The target is an HNH endonuclease.

Target sequence: MNWFRRKKTKPQIAPTVPVDYPTGTCVQTENGLFYIKGKFRYRITSMRILDSWDFPYILKSSEAALARHKIGGKLGFRQGTLVKDISNDRMYLISENLRRLIDSPDFFDVMLFPRDKVIEVSSAELALHKEGEKITWQLPPTSLQAGA

Starting minibinder sequence: RPSLYEELRRRIALLSDPEQRRRAMAALDYERRRAAAGGGGDDDDRDQRRFYRDFLPILAYLINRQRR

Structure prediction before any mutation:
Amino acid sequence: MNWFRRKKTKPQIAPTVPVDYPTGTCVQTENGLFYIKGKFRYRITSMRILDSWDFPYILKSSEAALARHKIGGKLGFRQGTLVKDISNDRMYLISENLRRLIDSPDFFDVMLFPRDKVIEVSSAELALHKEGEKITWQLPPTSLQAGA
Amino acid sequence: RPSLYEELRRRIALLSDPEQRRRAMAALDYERRRAAAGGGGDDDDRDQRRFYRDFLPILAYLINRQRR
Repeated sequence: MNWFRRKKTKPQIAPTVPVDYPTGTCVQTENGLFYIKGKFRYRITSMRILDSWDFPYILKSSEAALARHKIGGKLGFRQGTLVKDISNDRMYLISENLRRLIDSPDFFDVMLFPRDKVIEVSSAELALHKEGEKITWQLPPTSLQAGA
Repeated sequence: RPSLYEELRRRIALLSDPEQRRRAMAALDYERRRAAAGGGGDDDDRDQRRFYRDFLPILAYLINRQRR
């Protein structure tokens, strides 16, 4: 797939015998992109998910090389990713693989979190994360945040 | 071993925007005051730990993406 070639990968020969990849490795095979966690591999199904992990590089691999890494499912967004459901504008924190509704409408303004760090996602991407407990932070009043 | 509060302070100091650092610290200290004023019960302690747990990964994500 063309989007697999966006990462800077140097030409390499894929191993043809089983390899034990360390947890955290992102690899490309005939069947797509995978994230390695222990004895499992997780398919990366969207560019937005891949971007949230910010892997420094993607290793060229093969299905033969991944024989010791069982399919564990699909990879969700990285821990701590802020996402917005494009269908309803609800905002979520991805935490412990759960999507947690941000129920504090002033969150980004009070914290000055950059809105360009929020990833607009589809319902299919969000479905990778079960719903978790809401985030209902008590934020300081604006008058208490006045600089010094 | 550092407390979650101290870990959050350390991470906040890595944010490159001074106003963002100031606001993040204000939110952290506000939560600490809230927990102390609430009588120190198990529910307040759990709420504070949950707040710290949620804030830490957000900071890690932002630090990694701000690129220096």

All structures and binding effects here are inferred by computation rather than observed in experiments.

## Candidate 1

Q: What is your best estimate: do Q48F and Y61F strengthen, weaken or preserve binding?

A: They preserve it, by this estimate. Both sit in binder helix 3, where position 48 makes no lasting target contact in either form. Phe61 keeps tyrosine's contacts with target Gly80 and Thr81 and adds Phe113, so the hydroxyl seems dispensable. The starting design remains the baseline.

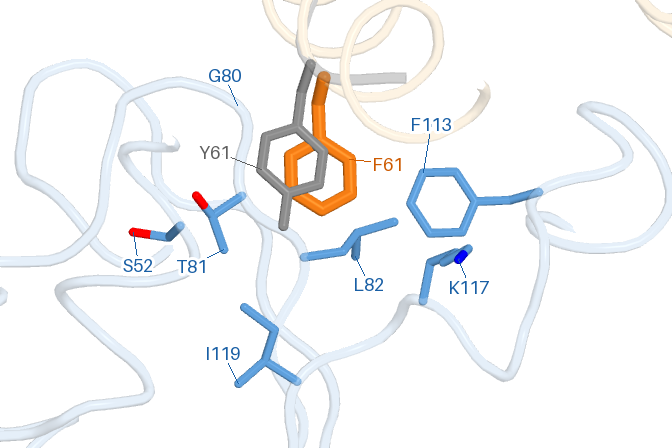
Y61F near target Gly80, Thr81 and Phe113, with the old side chain gray, the new one orange and target residues blue. Throughout, dashed lines are the polar contacts of just the one model drawn; the text counts only contacts that most of the models share.

## Candidate 2

Q: Will Y30V and F51V let the binder engage the target more strongly?

A: No, less strongly, the prediction says. In the baseline, Tyr30 in helix 2 lies against target Gln138, Leu139 and Pro140, while Phe51 in helix 3 meets target Trp137. Valines may be too short to replace these rings, though the variant cannot be placed reliably.

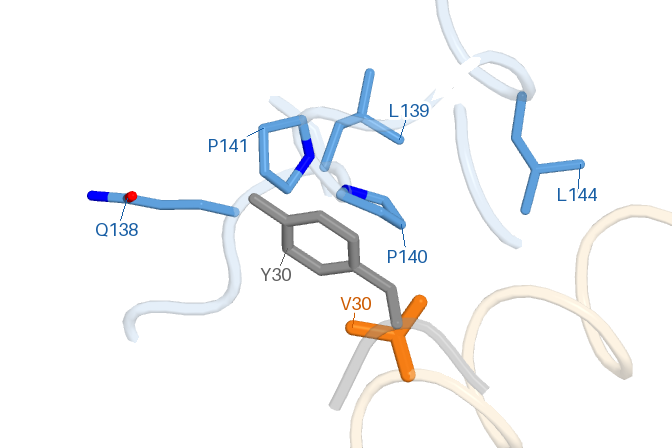
Y30V beside target Gln138, Leu139 and Pro140.

## Candidate 3

Q: Would A27M make the binder better?

A: Probably not; predicted binding looks unchanged. Binder Ala27 in helix 2 touches target Met111, whereas methionine reaches target Trp137 and Pro140 instead, apparently an even exchange of nonpolar contacts.

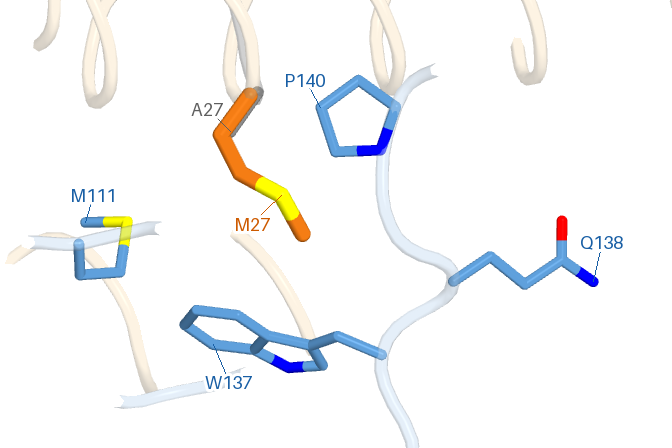
A27M among target Met111, Trp137 and Pro140.

## Candidate 4

Q: Do you estimate that Y30V and D54E strengthen, weaken or preserve binding?

A: They weaken it, by this estimate. Binder Asp54 in helix 3 forms a salt bridge with target Arg100 and rests against Leu93 and Trp137. Glutamate keeps the charge but is longer, and the binder again loses its Tyr30 ring. With no dependable pose, neither edit can be singled out.

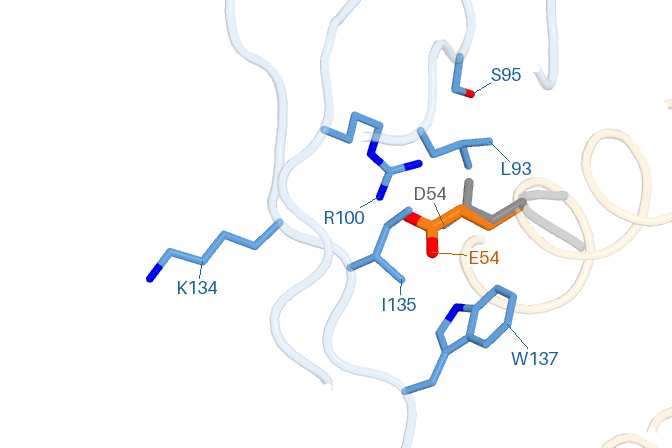
D54E laid onto the baseline's pose, near target Leu93, Arg100 and Trp137.

## Candidate 5

Q: Will R22H let the binder engage the target more strongly?

A: No, about as strongly, as modelled. Binder Arg22 in helix 2 has no persistent target contact, so there may be little to lose, but the variant's placement is uncertain.

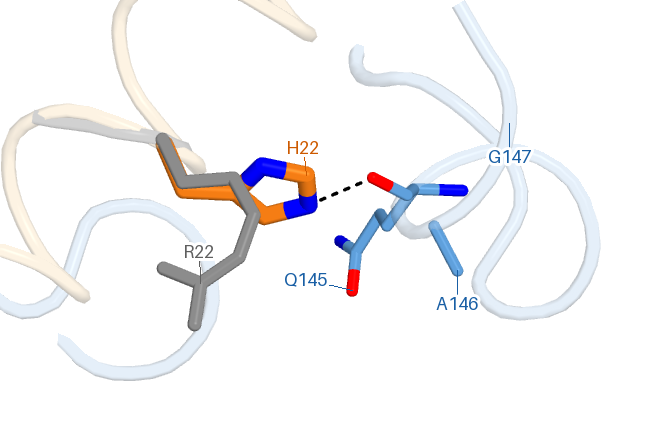
R22H with target Gln145, Ala146 and Gly147.

## Candidate 6

Q: Would P57L and N64R make the binder better?

A: Probably, yes, by a large predicted margin, and both enter the baseline. In binder helix 3, Pro57 and Asn64 only graze the target. Leu57 now rests on target Gln79, and Arg64 on target Arg78 despite their like charges. Binder Arg65 also gains a salt bridge to target Asp51. Replacing proline may steady the helix, but the two edits' shares are unknown.

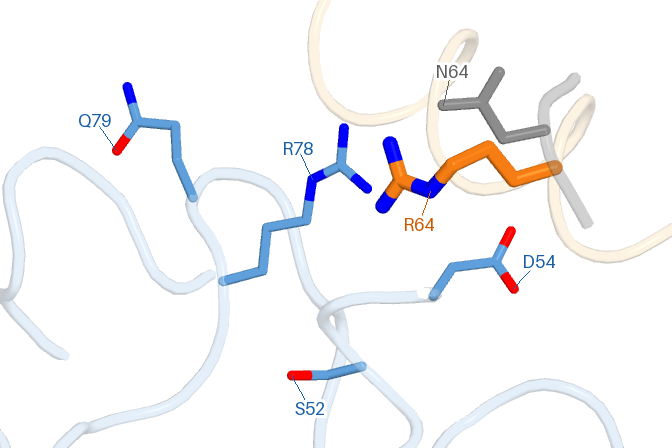
N64R near target Asp54, Arg78 and Gln79.

## Candidate 7

Q: By your best estimate, do R34Y and R64L strengthen, weaken or preserve binding?

A: They weaken it greatly, by this estimate. In binder helix 2, Tyr34 loses arginine's contact with target Gln138. Binder Leu64 only brushes target Arg78, and the bridge from binder Arg65 to target Asp51 disappears. Long polar side chains may suit these polar spots better, though either edit could dominate.

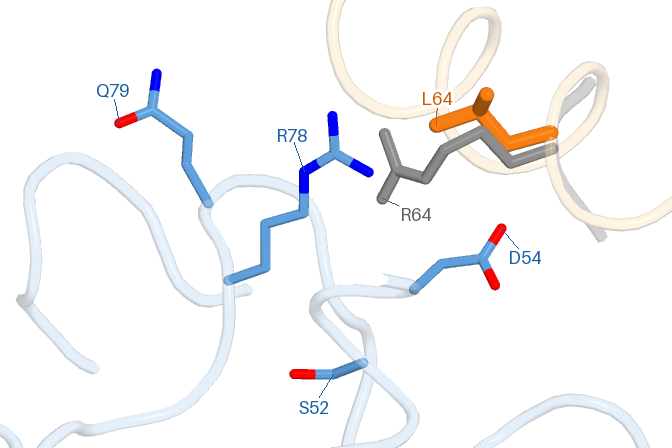
R64L near target Arg78 and Gln79.

## Candidate 8

Q: Will L57I let the binder engage the target more strongly?

A: No, about as strongly, by prediction. Binder position 57 trades target Gln79 for Gly80 and Leu93. These equally sized nonpolar side chains seem interchangeable here, and leucine stays.

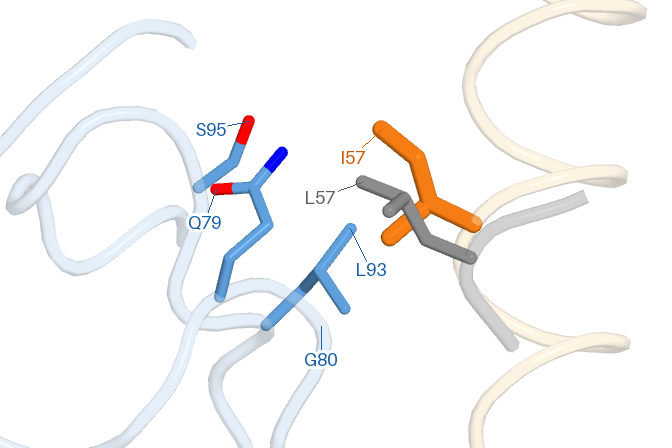
L57I beside target Gln79, Gly80 and Leu93.

## Candidate 9

Q: Would I58M make the binder better?

A: Probably not; computed binding looks unchanged. Binder Ile58 in helix 3 sits among target Leu82, Leu93, Phe107 and Trp137. Flexible methionine swaps Leu93 for target Phe113, apparently filling this hydrophobic patch no better.

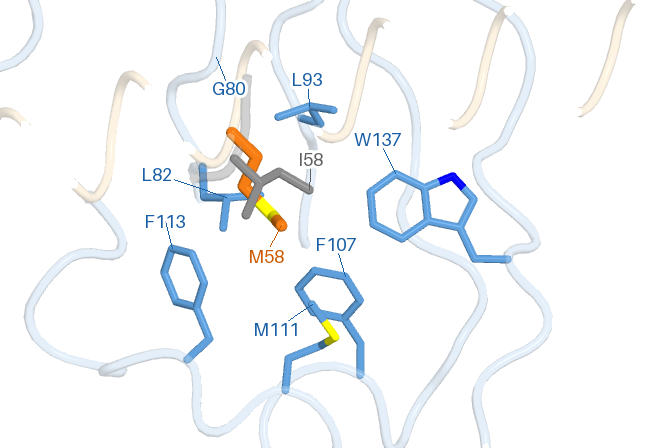
I58M among target Leu82, Leu93, Phe107, Phe113 and Trp137.

## Candidate 10

Q: Could you estimate whether Y30W strengthens, weakens or preserves binding?

A: It preserves it, by this estimate. Both rings cover target Leu139, Pro140 and Pro141, with tryptophan exchanging Gln138 for Leu144. Aromatic faces often pair well with prolines, which may be why either serves.

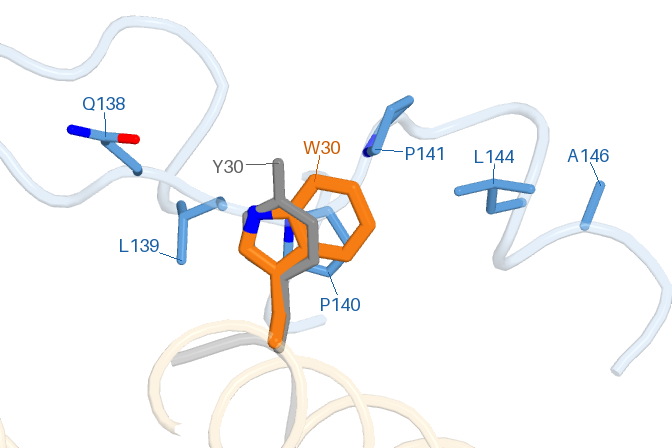
Y30W against target Leu139, Pro140, Pro141 and Leu144.

## Candidate 11

Q: Will Y61F alone let the binder engage the target more strongly?

A: Yes, more strongly, as predicted, and it joins the baseline. The ring keeps target Thr81, Leu82, Phe113 and Lys117, but loses Gly80 and a hydrogen bond to the Lys117 backbone. Binder Arg65 now bonds to that backbone, and binder Leu57 reaches target Leu93. Paired with Q48F in the starting design, this edit is neutral, so its value may depend on its neighbors.

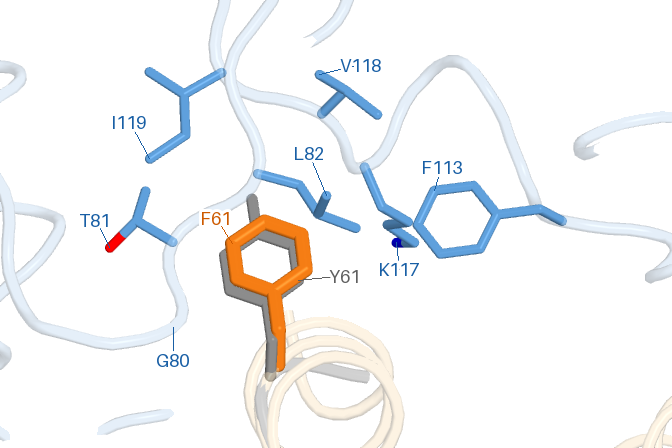
Y61F near target Thr81, Leu82, Phe113 and Lys117.

## Candidate 12

Q: Would F55Y make the binder better?

A: Probably not; predicted binding looks worse. Either ring at this helix 3 position touches target Met111 and Trp137, so the contacts do not explain the drop. A hydroxyl may be costly to bury in such nonpolar surroundings.

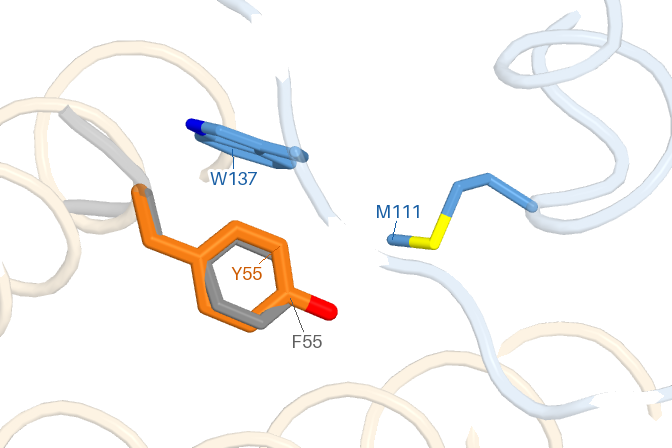
F55Y beside target Met111 and Trp137.

## Candidate 13

Q: What is your estimate: do A27V and L62F strengthen, weaken or preserve binding?

A: They strengthen it, by this estimate, and both join the baseline. Binder Val27 settles against target Met111, Leu139 and Pro140, which alanine only skims. In binder helix 3, Phe62 keeps leucine's contacts with target Phe113 and Pro114 and adds Leu82, Phe108 and Lys117. Fuller hydrophobic packing at either or both sites is a plausible cause.

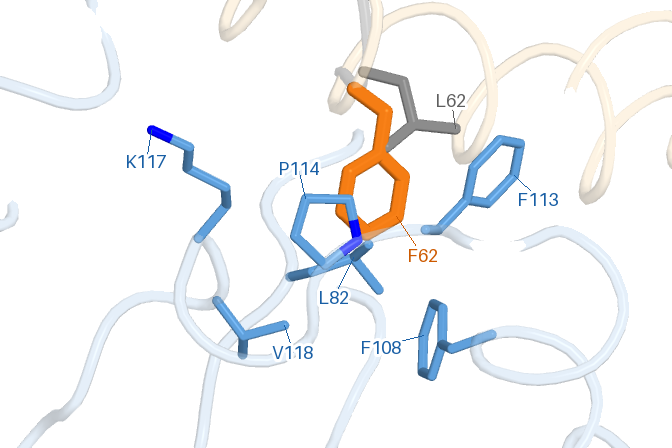
L62F among target Leu82, Phe108, Phe113, Pro114 and Lys117.

## Candidate 14

Q: Will F61S and F62G let the binder engage the target more strongly?

A: No, far less strongly, as modelled. The two rings cover a stretch of target that includes Leu82, Phe108, Phe113, Lys117 and Ile119. Binder Ser61 merely grazes target Gly80, and binder Gly62 holds no lasting contact, so lost nonpolar packing is the likely cost.

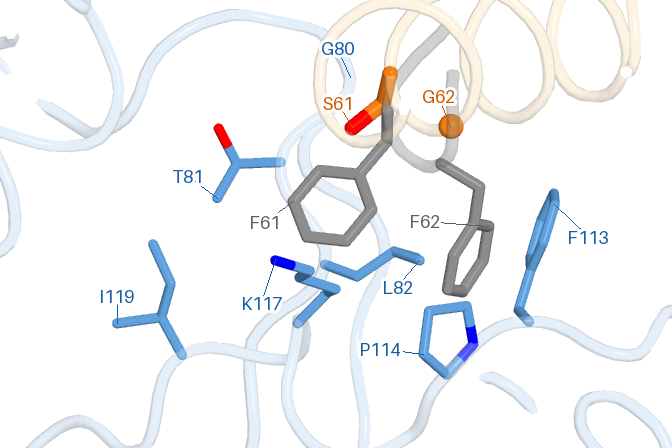
F61S and F62G near target Gly80, Leu82, Phe113 and Lys117.

## Candidate 15

Q: Would Y30G and F55V make the binder better?

A: Probably not; computed binding looks worse. Binder Gly30 gives up target Leu139, Pro140, Pro141 and Leu144, while binder Val55 keeps target Trp137 but loses Met111. Both losses may contribute, and glycine can also loosen a helix.

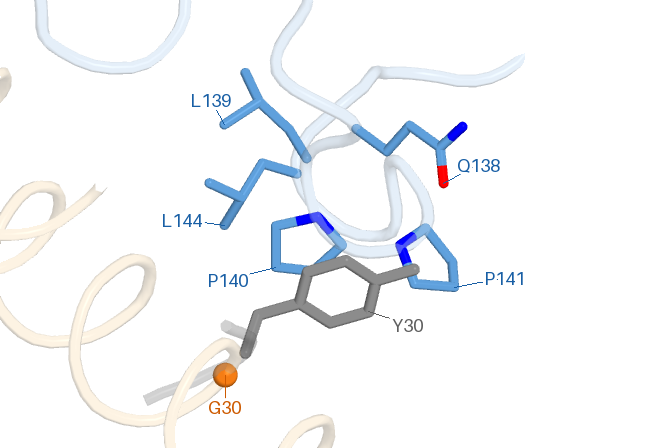
Y30G beside target Leu139, Pro140, Pro141 and Leu144.

## Candidate 16

Q: Do you expect D54V and L57S to strengthen, weaken or preserve binding?

A: They are expected to weaken it. Binder Val54 gains target Ile135 and Trp137 but forfeits the salt bridge to Arg100. Binder Ser57 keeps target Leu93 and loses Gln79 and Gly80. The new packing apparently cannot offset the combined losses.

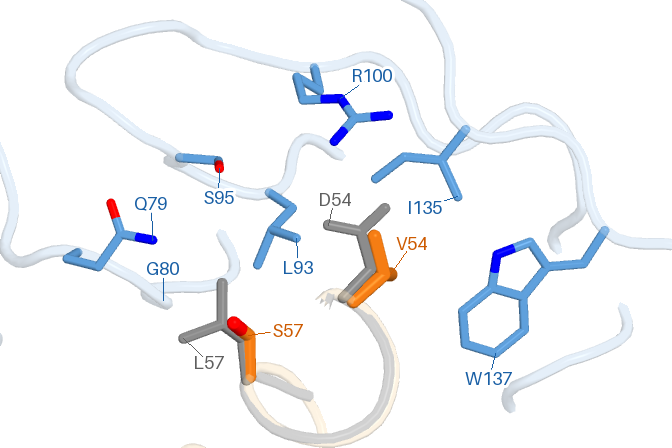
D54V and L57S near target Gln79, Leu93, Arg100 and Trp137.

## Candidate 17

Q: Will F55A and F62Y let the binder engage the target more strongly?

A: No, less strongly, by prediction. Binder Ala55 retains target Trp137 but no longer reaches Met111. Binder Tyr62 gains a hydrogen bond to the backbone of target Pro114 and loses Phe108. Reduced packing may be responsible, but the tyrosine cannot be judged separately.

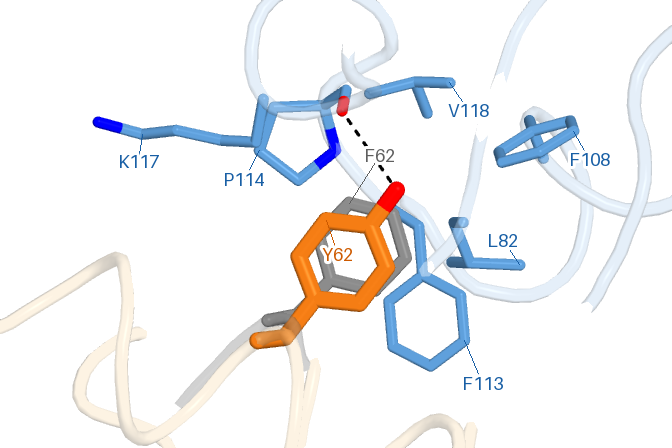
F62Y near target Phe108, Phe113 and Pro114.

## What the predictions favor

The best design is candidate 13, which carries A27V, P57L, Y61F, L62F and N64R and is predicted to bind far better than the start.

Final sequence: RPSLYEELRRRIALLSDPEQRRRAMAVLDYERRRAAAGGGGDDDDRDQRRFYRDFLLILAFFIRRQRR

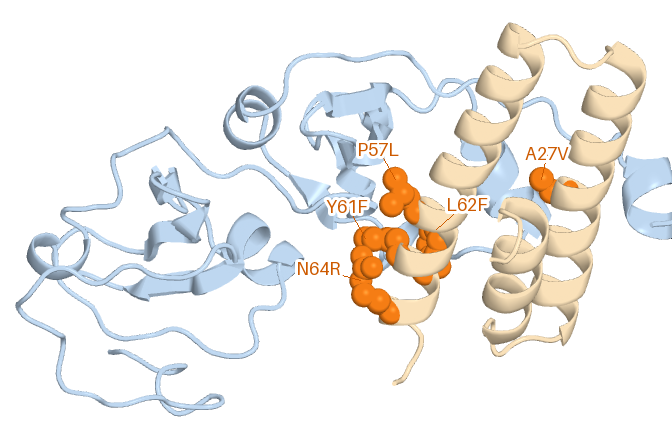
The final complex, with the target pale blue, the binder pale orange and side chains that differ from the start as orange spheres.

The predictions favor a broad hydrophobic face on binder helix 3. Phe51 and Phe55 meet target Trp137, isoleucine or methionine fills position 58, and phenylalanines at 61 and 62 cover the region around target Leu82, Phe113 and Lys117. Binder position 57 accepts leucine or isoleucine. On helix 2, the best design has valine at 27, and either tyrosine or tryptophan at 30 suits target Pro140 and Pro141.

Around this face, the favored binder keeps Asp54 paired with target Arg100, Arg34 against target Gln138, and arginine at 64, although the evidence for each comes from paired edits. The predictions argue against shrinking the interface rings, adding a hydroxyl at binder position 55 and, more tentatively, leaving proline at 57.